# Designing a minibinder for a Bdellovibrionota ATPase domain protein

The target was a histidine kinase/HSP90-like ATPase domain-containing protein from Bdellovibrionota, possibly a single domain of it.

Target sequence: MTANELYEECFAQVWPRLKSLFAEKEVVINLAYGKGHDRAVDADLALVHRVMEIVFRCALTQTLRGTEIKLVVGSIDSNFALSIRDHGPGMEEHQYDELYSAQKLRELGVSCKLKSNKFSDFPQDHGTSVRIVFN

Starting binder: MIIKTDPNLNNLFEFLYLFLGLSYPNPDGKSWLDEEENTLYIIDDDGKEHKFKIVSKEEVEEGIIEYILDD

The predicted pose of the binder on its target:
């Protein structure tokens, strides 16, 4: 199973629960296929499914109405990788646990890296980016 | 890499920064298109150069361009 095939299978299971919430907020996901998207990966589909729902819900909660959430899927060293960027107000490092449920992600055993541009510093280009690698 | 976005190169660079795990915008970095090489460049915070060659560029819907990139 390639990284893009794994993504599509998990997205099909997650999206029905989120579709109406995204539609109500007028938010769209713009998917890009990154490096290694067509390469085989070994990942736990149930884990990917759970993490995908967590990060989609967090991004939707934070992003402004009518914005686009950018999503990149691919692989790093044969590990499935998912990166997501919202266009919300951004956050300080101490806020990560509340926004992205970082404790839940740590309990699930995935690698997570966050970068955030606050509205106060970037009034036109604010938002939070999360990279997740499924080791 | 396969990216579908509008003609604004800032949106294309935002996808590339997201892929690299970099903040966008990044005030300590640089990014540009070299039109002669048809190549997108990003210099990260450590001074490392990332290149993304545009293999193809095609309007697939009104106002939506599909980029196929190689790095």
């Amino acid at each position: 199973m390639t990284a893009n095939e794994l993504y599509e299978e998990c997205f099909a299971q997650v999206w029905p629960r989120l579709k109406s919430l995204f539609a109500e907020k007028e938010v769209v996901i713009n998917l890009a296929y990154g490096k290694g998207h067509d390469r085989a990966v070994d990942a736990d589909l149930a884990l990917v499914h759970r993490v995908m729902e967590i990060v989609f819900r967090c991004a939707l909660t934070q992003t402004l109405r009518g914005t686009e959430i950018k999503l990149v899927v691919g692989s790093i060293d044969s590990n499935f990788a998912l990166s997501i960027r919202d266009h919300g107000p951004g956050m300080e490092e101490h806020q990560y646990d509340e926004l992205y449920s970082a404790q839940k992600l740590r309990e699930l055993g995935v690698s997570c890296k966050l970068k955030s541009n606050k509205f106060s510093d970037f009034p036109q280009d604010h938002g939070t980016s999360v990279r997740i690698v499924f080791n | 890499m396969i990216i579908k976005t509008d003609p604004n190169l800032n949106n294309l660079f935002e996808f590339l920064y997201l892929f690299l795990g970099l903040s966008y915008p990044n005030p300590d970095g640089k990014s540009w298109l070299d039109e002669e090489e048809n190549t997108l460049y990003i210099i990260d915070d450590d001074g490392k150069e990332h290149k993304f060659k545009i293999v193809s560029k095609e309007e697939v819907e009104e106002g939506i361009i599909e980029y196929i990139l190689d790095d």

All structures and binding effects described here, however plausible, were predicted rather than measured.

## The first helix and first strand

The first variant, I3V/F19A, was predicted to strengthen binding greatly and became the current lead. On the binder's first strand, Val3 lay against target Ala32 as isoleucine had. In the helix, Ala19 gave up phenylalanine's contacts with target Gly34 and Lys35, kept Val72, and gained a backbone hydrogen bond to Arg131. Removing the ring may have let the helix settle, although neither mutation was tested alone.

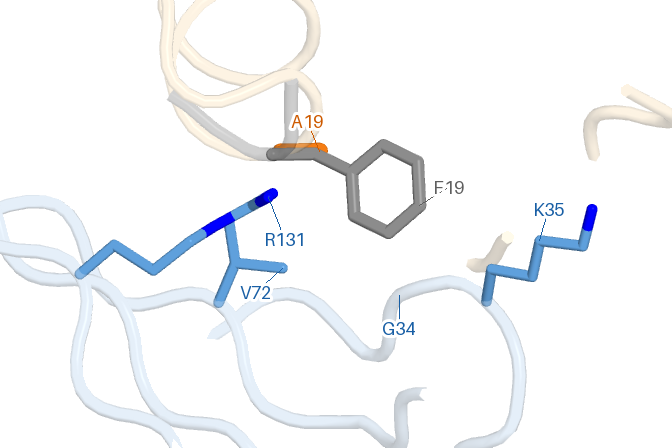
F19A beside target Gly34, Lys35, Val72 and Arg131, with the old side chain gray, the new one orange and target residues blue. Only one of the repeated predictions is pictured each time, with dashes for its possible hydrogen bonds; the description keeps to bonds found in a majority of the models.

With E14D/L18F, both in the helix, the modelled interface deteriorated sharply. The shorter Asp14 kept its salt bridges to target Lys70 and Arg85 but no longer packed against the arginine. Phe18 touched the same residues as leucine, while binder Lys4, Gly21 and Tyr24 lost backbone hydrogen bonds. Shorter reach, added bulk or both may have disturbed the fit.

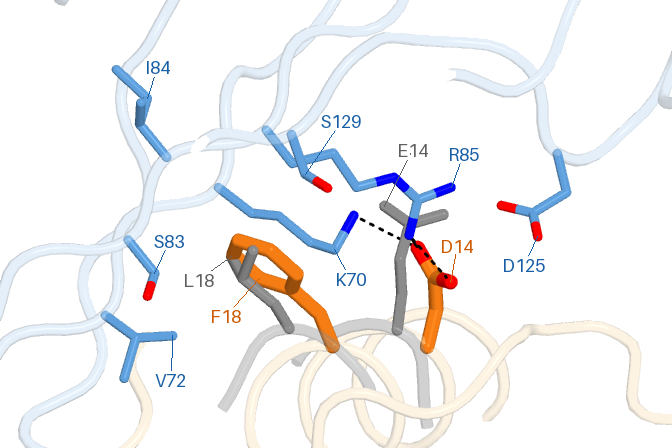
E14D/L18F with target Lys70, Val72, Ser83, Ile84, Arg85 and Asp125.

F15L/L18Y left predicted binding about the same and was not kept. Leu15 added a contact with target Leu31, and Tyr18 hydrogen-bonded to target Ser129 and the Ile84 backbone. However, the binder shifted, losing the bond from its Asn11 to target Lys70 and the salt bridge from its Glu14 to target Arg85. Gains and losses apparently cancelled.

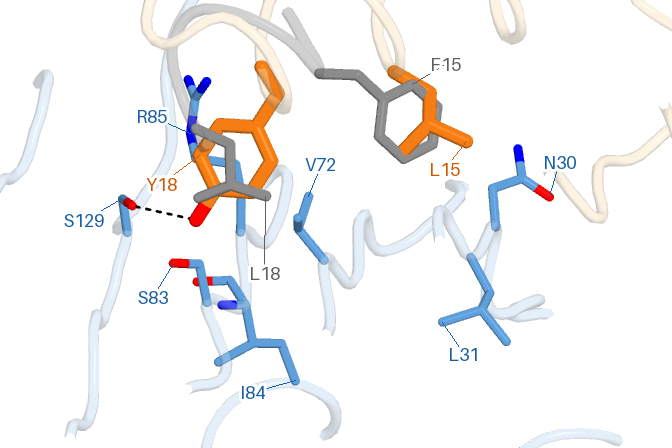
F15L/L18Y with target Asn30, Leu31, Ile84, Arg85 and Ser129.

The strand mutations I2N/V3L were predicted to weaken binding substantially. Asn2 preserved the backbone pairing with target Tyr33 but lost isoleucine's packing against it, as might be expected of a small polar side chain. Leu3 still met target Ala32. Both mutations also removed β-branched residues, which generally favor strands.

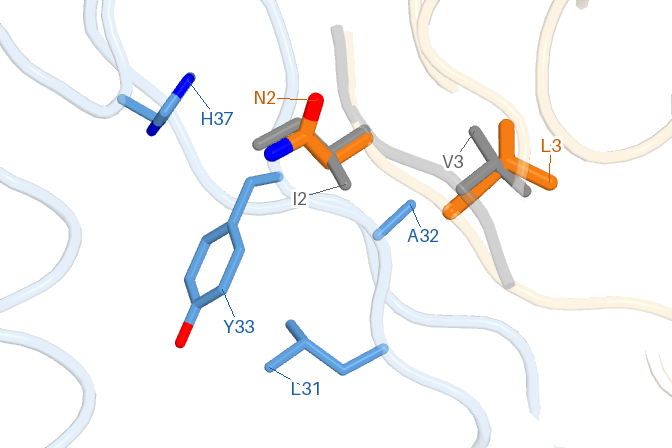
I2N/V3L with target Leu31, Ala32, Tyr33 and His37.

The modelled interface improved with F15W/E58K, and both mutations were carried forward. Phe15 had touched target Asn30, Ala32 and Lys70; the larger indole also reached Leu31, Leu71 and Val72. This wider coverage of the target's strands probably outweighed the backbone hydrogen bonds lost at binder Lys4 and Gly21. Position 58, on the binder's fourth strand, made no stable target contact before or after, though its contribution was not separated.

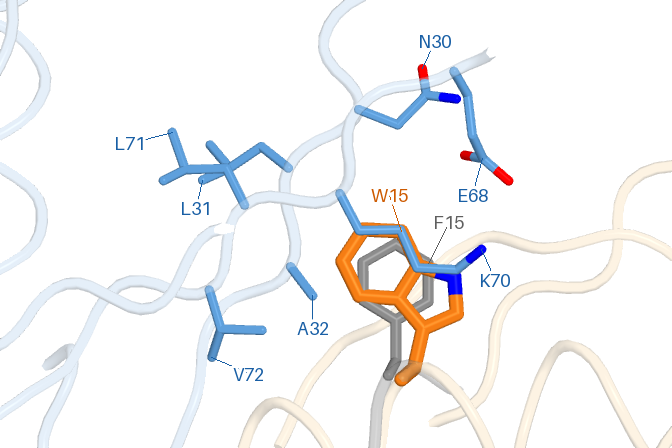
F15W with target Asn30, Leu31, Ala32, Lys70, Leu71 and Val72.

## The loop after the helix and the chain ends

M1K/S23D was predicted to weaken binding severely. In the current lead, Met1 only grazed target Ala32 to Gly34, and Ser23 in the loop rested against target Lys115. The variant could not be placed reliably on the target, so no new contacts could explain the result.

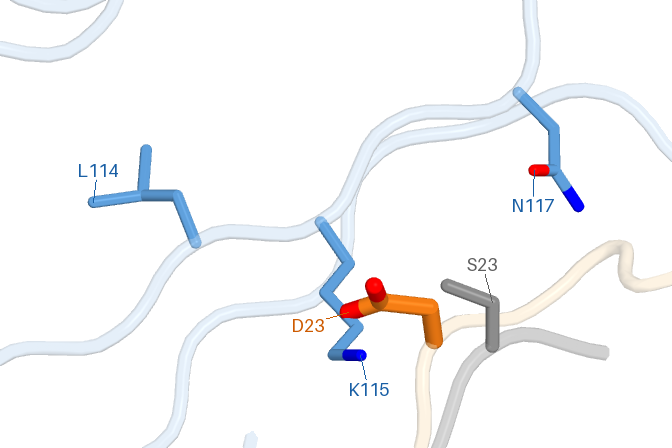
S23D, with the variant laid onto the earlier design's pose, beside target Leu114, Lys115 and Asn117.

Under I2K/W15Y/P25D, the modelled interface deteriorated. Lys2 retained the contacts with target Tyr33. Tyr15 hydrogen-bonded to the backbone of target Asn30 but packed only against Ala32 and Lys70. Asp25 kept proline's contact with target Phe122 and lost that with Asp125. Both the smaller ring and an acid placed near another acid were plausible costs.

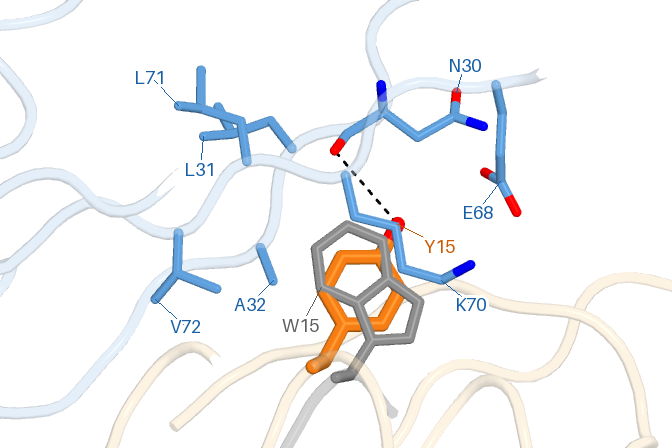
W15Y with target Asn30, Leu31, Ala32, Lys70, Leu71 and Val72.

W15L/P27F/D71S brought a large drop in predicted binding. Leu15 fell short of target Leu31, Leu71 and Val72, while Phe27 and Ser71 lost their predecessors' faint contacts with target Phe122 and Lys35, respectively. Binder Tyr24 also lost its backbone hydrogen bonds to target Arg85 and Asn117, suggesting a looser fit in both helix and loop.

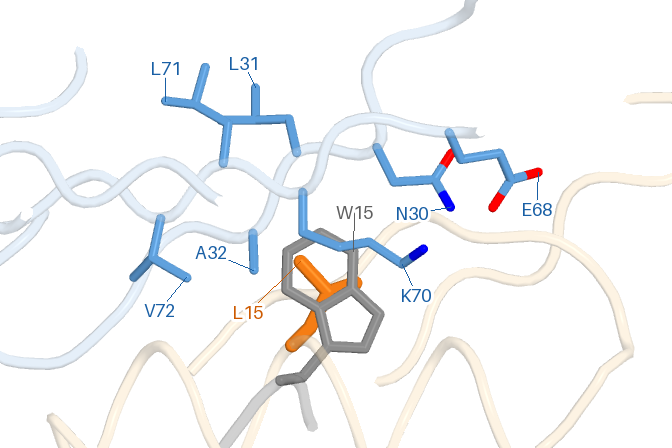
W15L with target Asn30, Leu31, Ala32, Lys70, Leu71 and Val72.

The next variant, I2F/Y24K/D71P, was predicted to weaken binding. Phe2 held on to target Tyr33, and the terminal Pro71 made no lasting contact. Lys24 formed a salt bridge with target Asp125, but the backbone bonds to Arg85 and Asn117 disappeared, as did the packing of binder Pro25. The new charge pair may not have repaid the disruption of the loop.

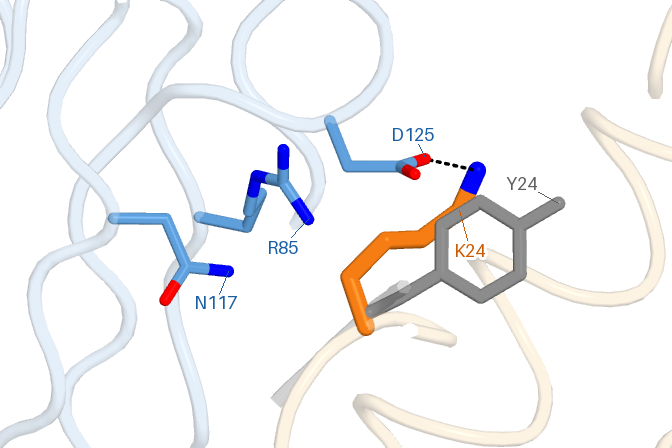
Y24K with target Arg85, Asn117 and Asp125.

When W15Y/S23Y/Y24W was introduced, the modelled interface deteriorated markedly. Tyr15 again covered less surface than tryptophan, and Tyr23 simply kept serine's contact with target Lys115. Trp24 leaned on target Asp125 but lacked the backbone bonds to Arg85 and Asn117. The losses at binder positions 15 and 24 were the likeliest causes.

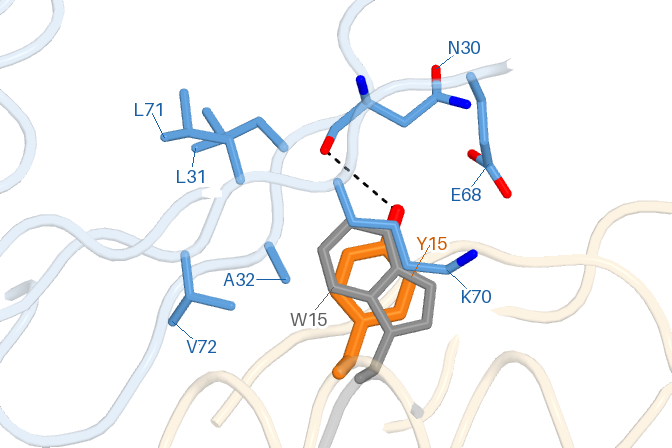
W15Y beside target Asn30, Ala32, Lys70 and Val72.

For I2W/G21A/S23D, predicted binding weakened drastically. Ile2 had paired with target Tyr33, Gly21 had brushed target Lys115 and Arg131, and Ser23 had touched that same lysine. No trustworthy arrangement of the new complex emerged, leaving no contacts to compare. Both variants containing S23D ended this way, which cast suspicion on it without isolating it.

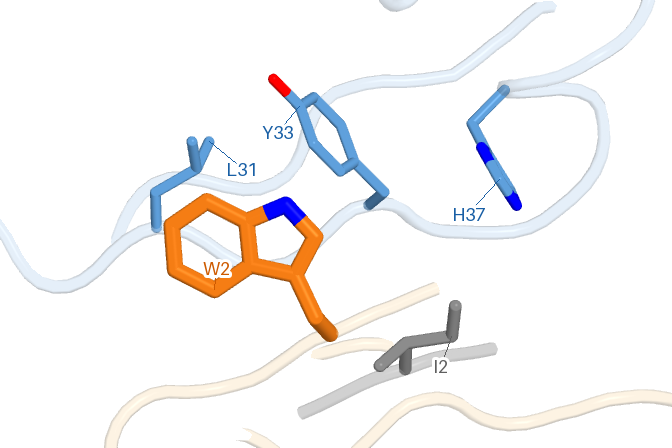
I2W with target Leu31, Tyr33 and His37.

G21D/P25H/D71Y was predicted to strengthen binding, and this variant became the current lead. Where glycine had made only glancing contact, Asp21 formed salt bridges with target Lys113 and Lys115, made a backbone hydrogen bond to Lys115 and packed against Arg131. An acid appeared well suited to this basic patch. Tyr71 turned a marginal contact with target Lys35 into packing and hydrogen bonds. His25 kept target Phe122 but left Asp125, which binder Tyr24 now touched while losing its bond to target Arg85. The gain could not be assigned to any one mutation.

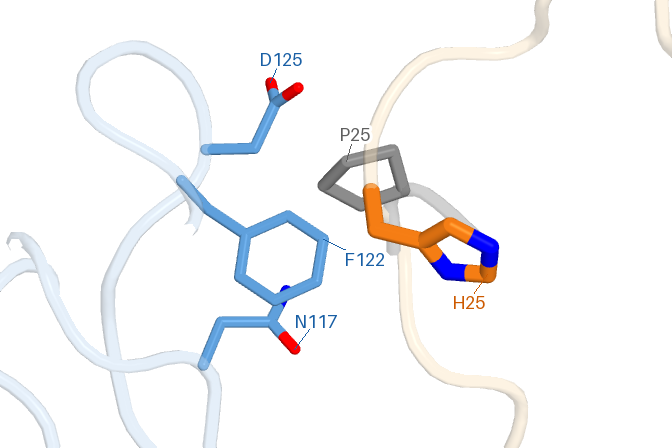
P25H with target Asn117, Phe122 and Asp125.

## The helix face and its neighbors

With W15F/A19L, the modelled interface deteriorated greatly. Restoring Phe15 surrendered target Leu31, Leu71 and Val72. Leu19 kept the backbone bond to target Arg131 but gained no packing for its extra bulk, and binder Tyr24 and Tyr71 lost backbone hydrogen bonds. The helix seemed to have shed volume where it was useful and gained it where it was not.

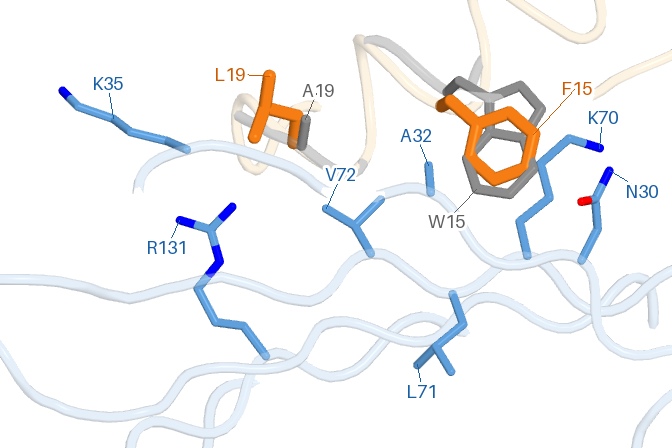
W15F/A19L with target Asn30, Ala32, Lys70, Leu71, Val72 and Arg131.

N11Q/L22M was predicted to weaken binding. Gln11 still hydrogen-bonded to target Lys70, and Met22, like leucine, scarcely reached target Lys115, so the local contacts offered no explanation. The effect may have been indirect, since binder Glu14 stopped packing against target His87 and binder Tyr71 lost its backbone bond to target Lys35.

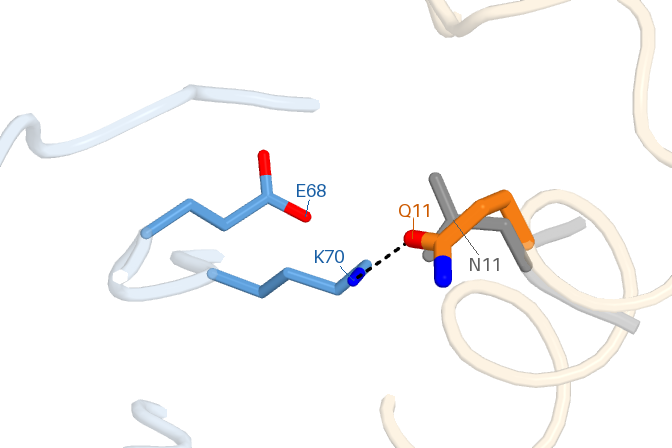
N11Q with target Glu68 and Lys70.

After E14D/L22I, the modelled interface deteriorated as well. Glu14 had formed salt bridges with target Lys70 and Arg85 and a hydrogen bond with His87. Asp14, one methylene shorter, lost these yet stayed near the like charge of target Asp125. Ile22 remained as peripheral as leucine, so the acid's reduced reach was the more likely cause.

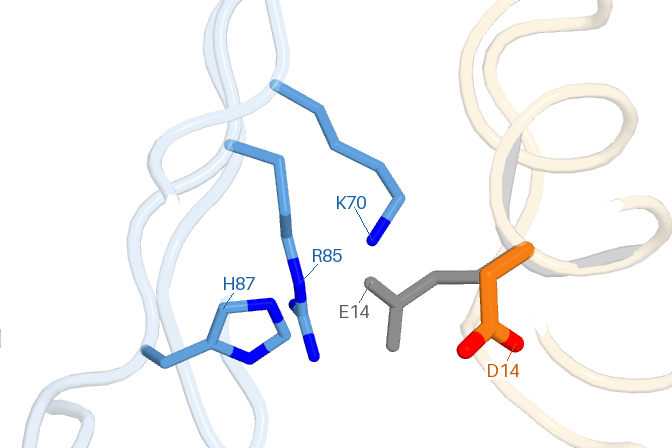
E14D with target Lys70, Arg85 and His87.

Predicted binding weakened steeply with I2L/A19L. Leu2 kept the contacts with target Tyr33, and Leu19 the backbone bond to target Arg131. Elsewhere, binder Tyr71 lost its backbone bond to target Lys35, and binder Glu14 approached the like charge of target Glu68. These changes hardly explained so large an effect, though crowding at binder position 19 would fit the earlier variants.

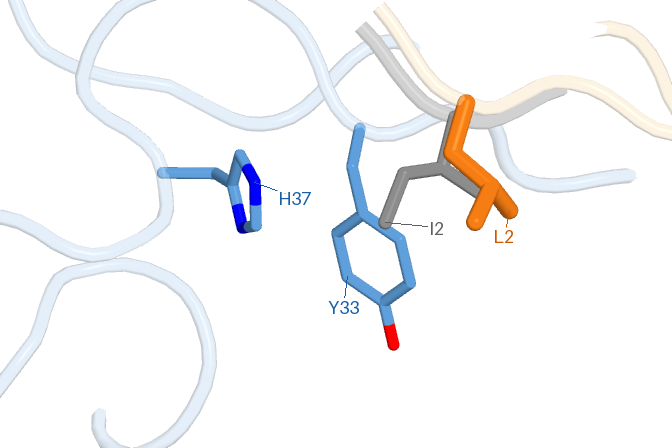
I2L with target Tyr33 and His37.

L18I/A19T was predicted to weaken binding. Ile18 lost leucine's contact with target Ile84 and gained a backbone bond to Arg131, to which binder Thr19 also stayed bonded. Binder Asn11 lost its hydrogen bond to target Lys70. Adjacent β-branched residues tend to suit a helix poorly and may have altered how it sat.

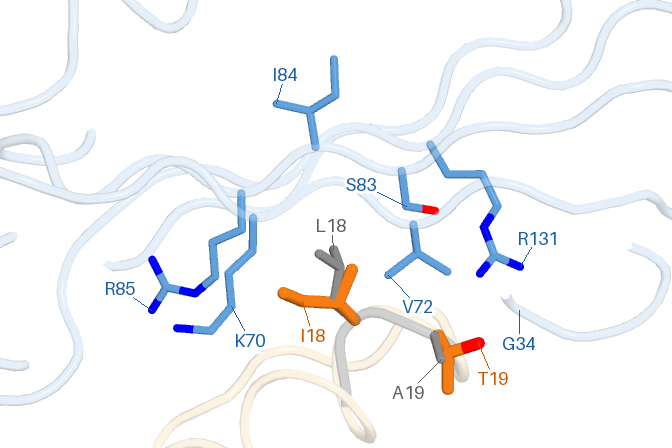
L18I/A19T with target Lys70, Val72, Ser83, Ile84, Arg85 and Arg131.

## The interface as a whole

The best design carried V3 through Y71 changes from three variants, I3V/F19A, F15W/E58K and G21D/P25H/D71Y. It was predicted to bind far more strongly than the starting binder, with a confidently modelled interface.

Final binder: MIVKTDPNLNNLFEWLYLALDLSYHNPDGKSWLDEEENTLYIIDDDGKEHKFKIVSKKEVEEGIIEYILDY

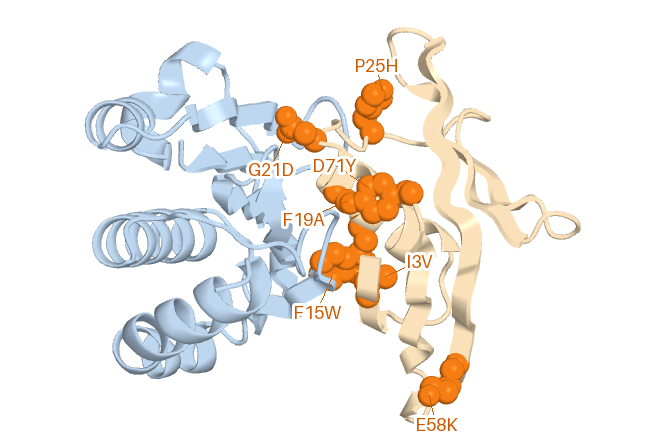
The final complex, with the target pale blue, the binder pale orange and side chains that differ from the start as orange spheres.

The predictions favored a binder helix with broad nonpolar contact across the target's strands: tryptophan at 15, leucine at 18 and a small alanine at 19. Beside it, they favored β-branched hydrophobic residues at binder positions 2 and 3, against target Tyr33 and Ala32.

Around this core, the preferred binder matched the target's basic residues, with Asn11 bonded to target Lys70, the long acid Glu14 reaching target Lys70 and Arg85, and Asp21 facing target Lys113 and Lys115. Binder Tyr24 and His25 held the loop against target Asn117, Asp125 and Phe122, while binder Tyr71 engaged target Lys35.

The predictions disfavored variants that replaced the binder's Trp15 with something smaller, enlarged Ala19, shortened Glu14, replaced Ile2 or Tyr24, or put aspartate at 23. Because every variant combined mutations, these preferences remained inferences from recurring patterns.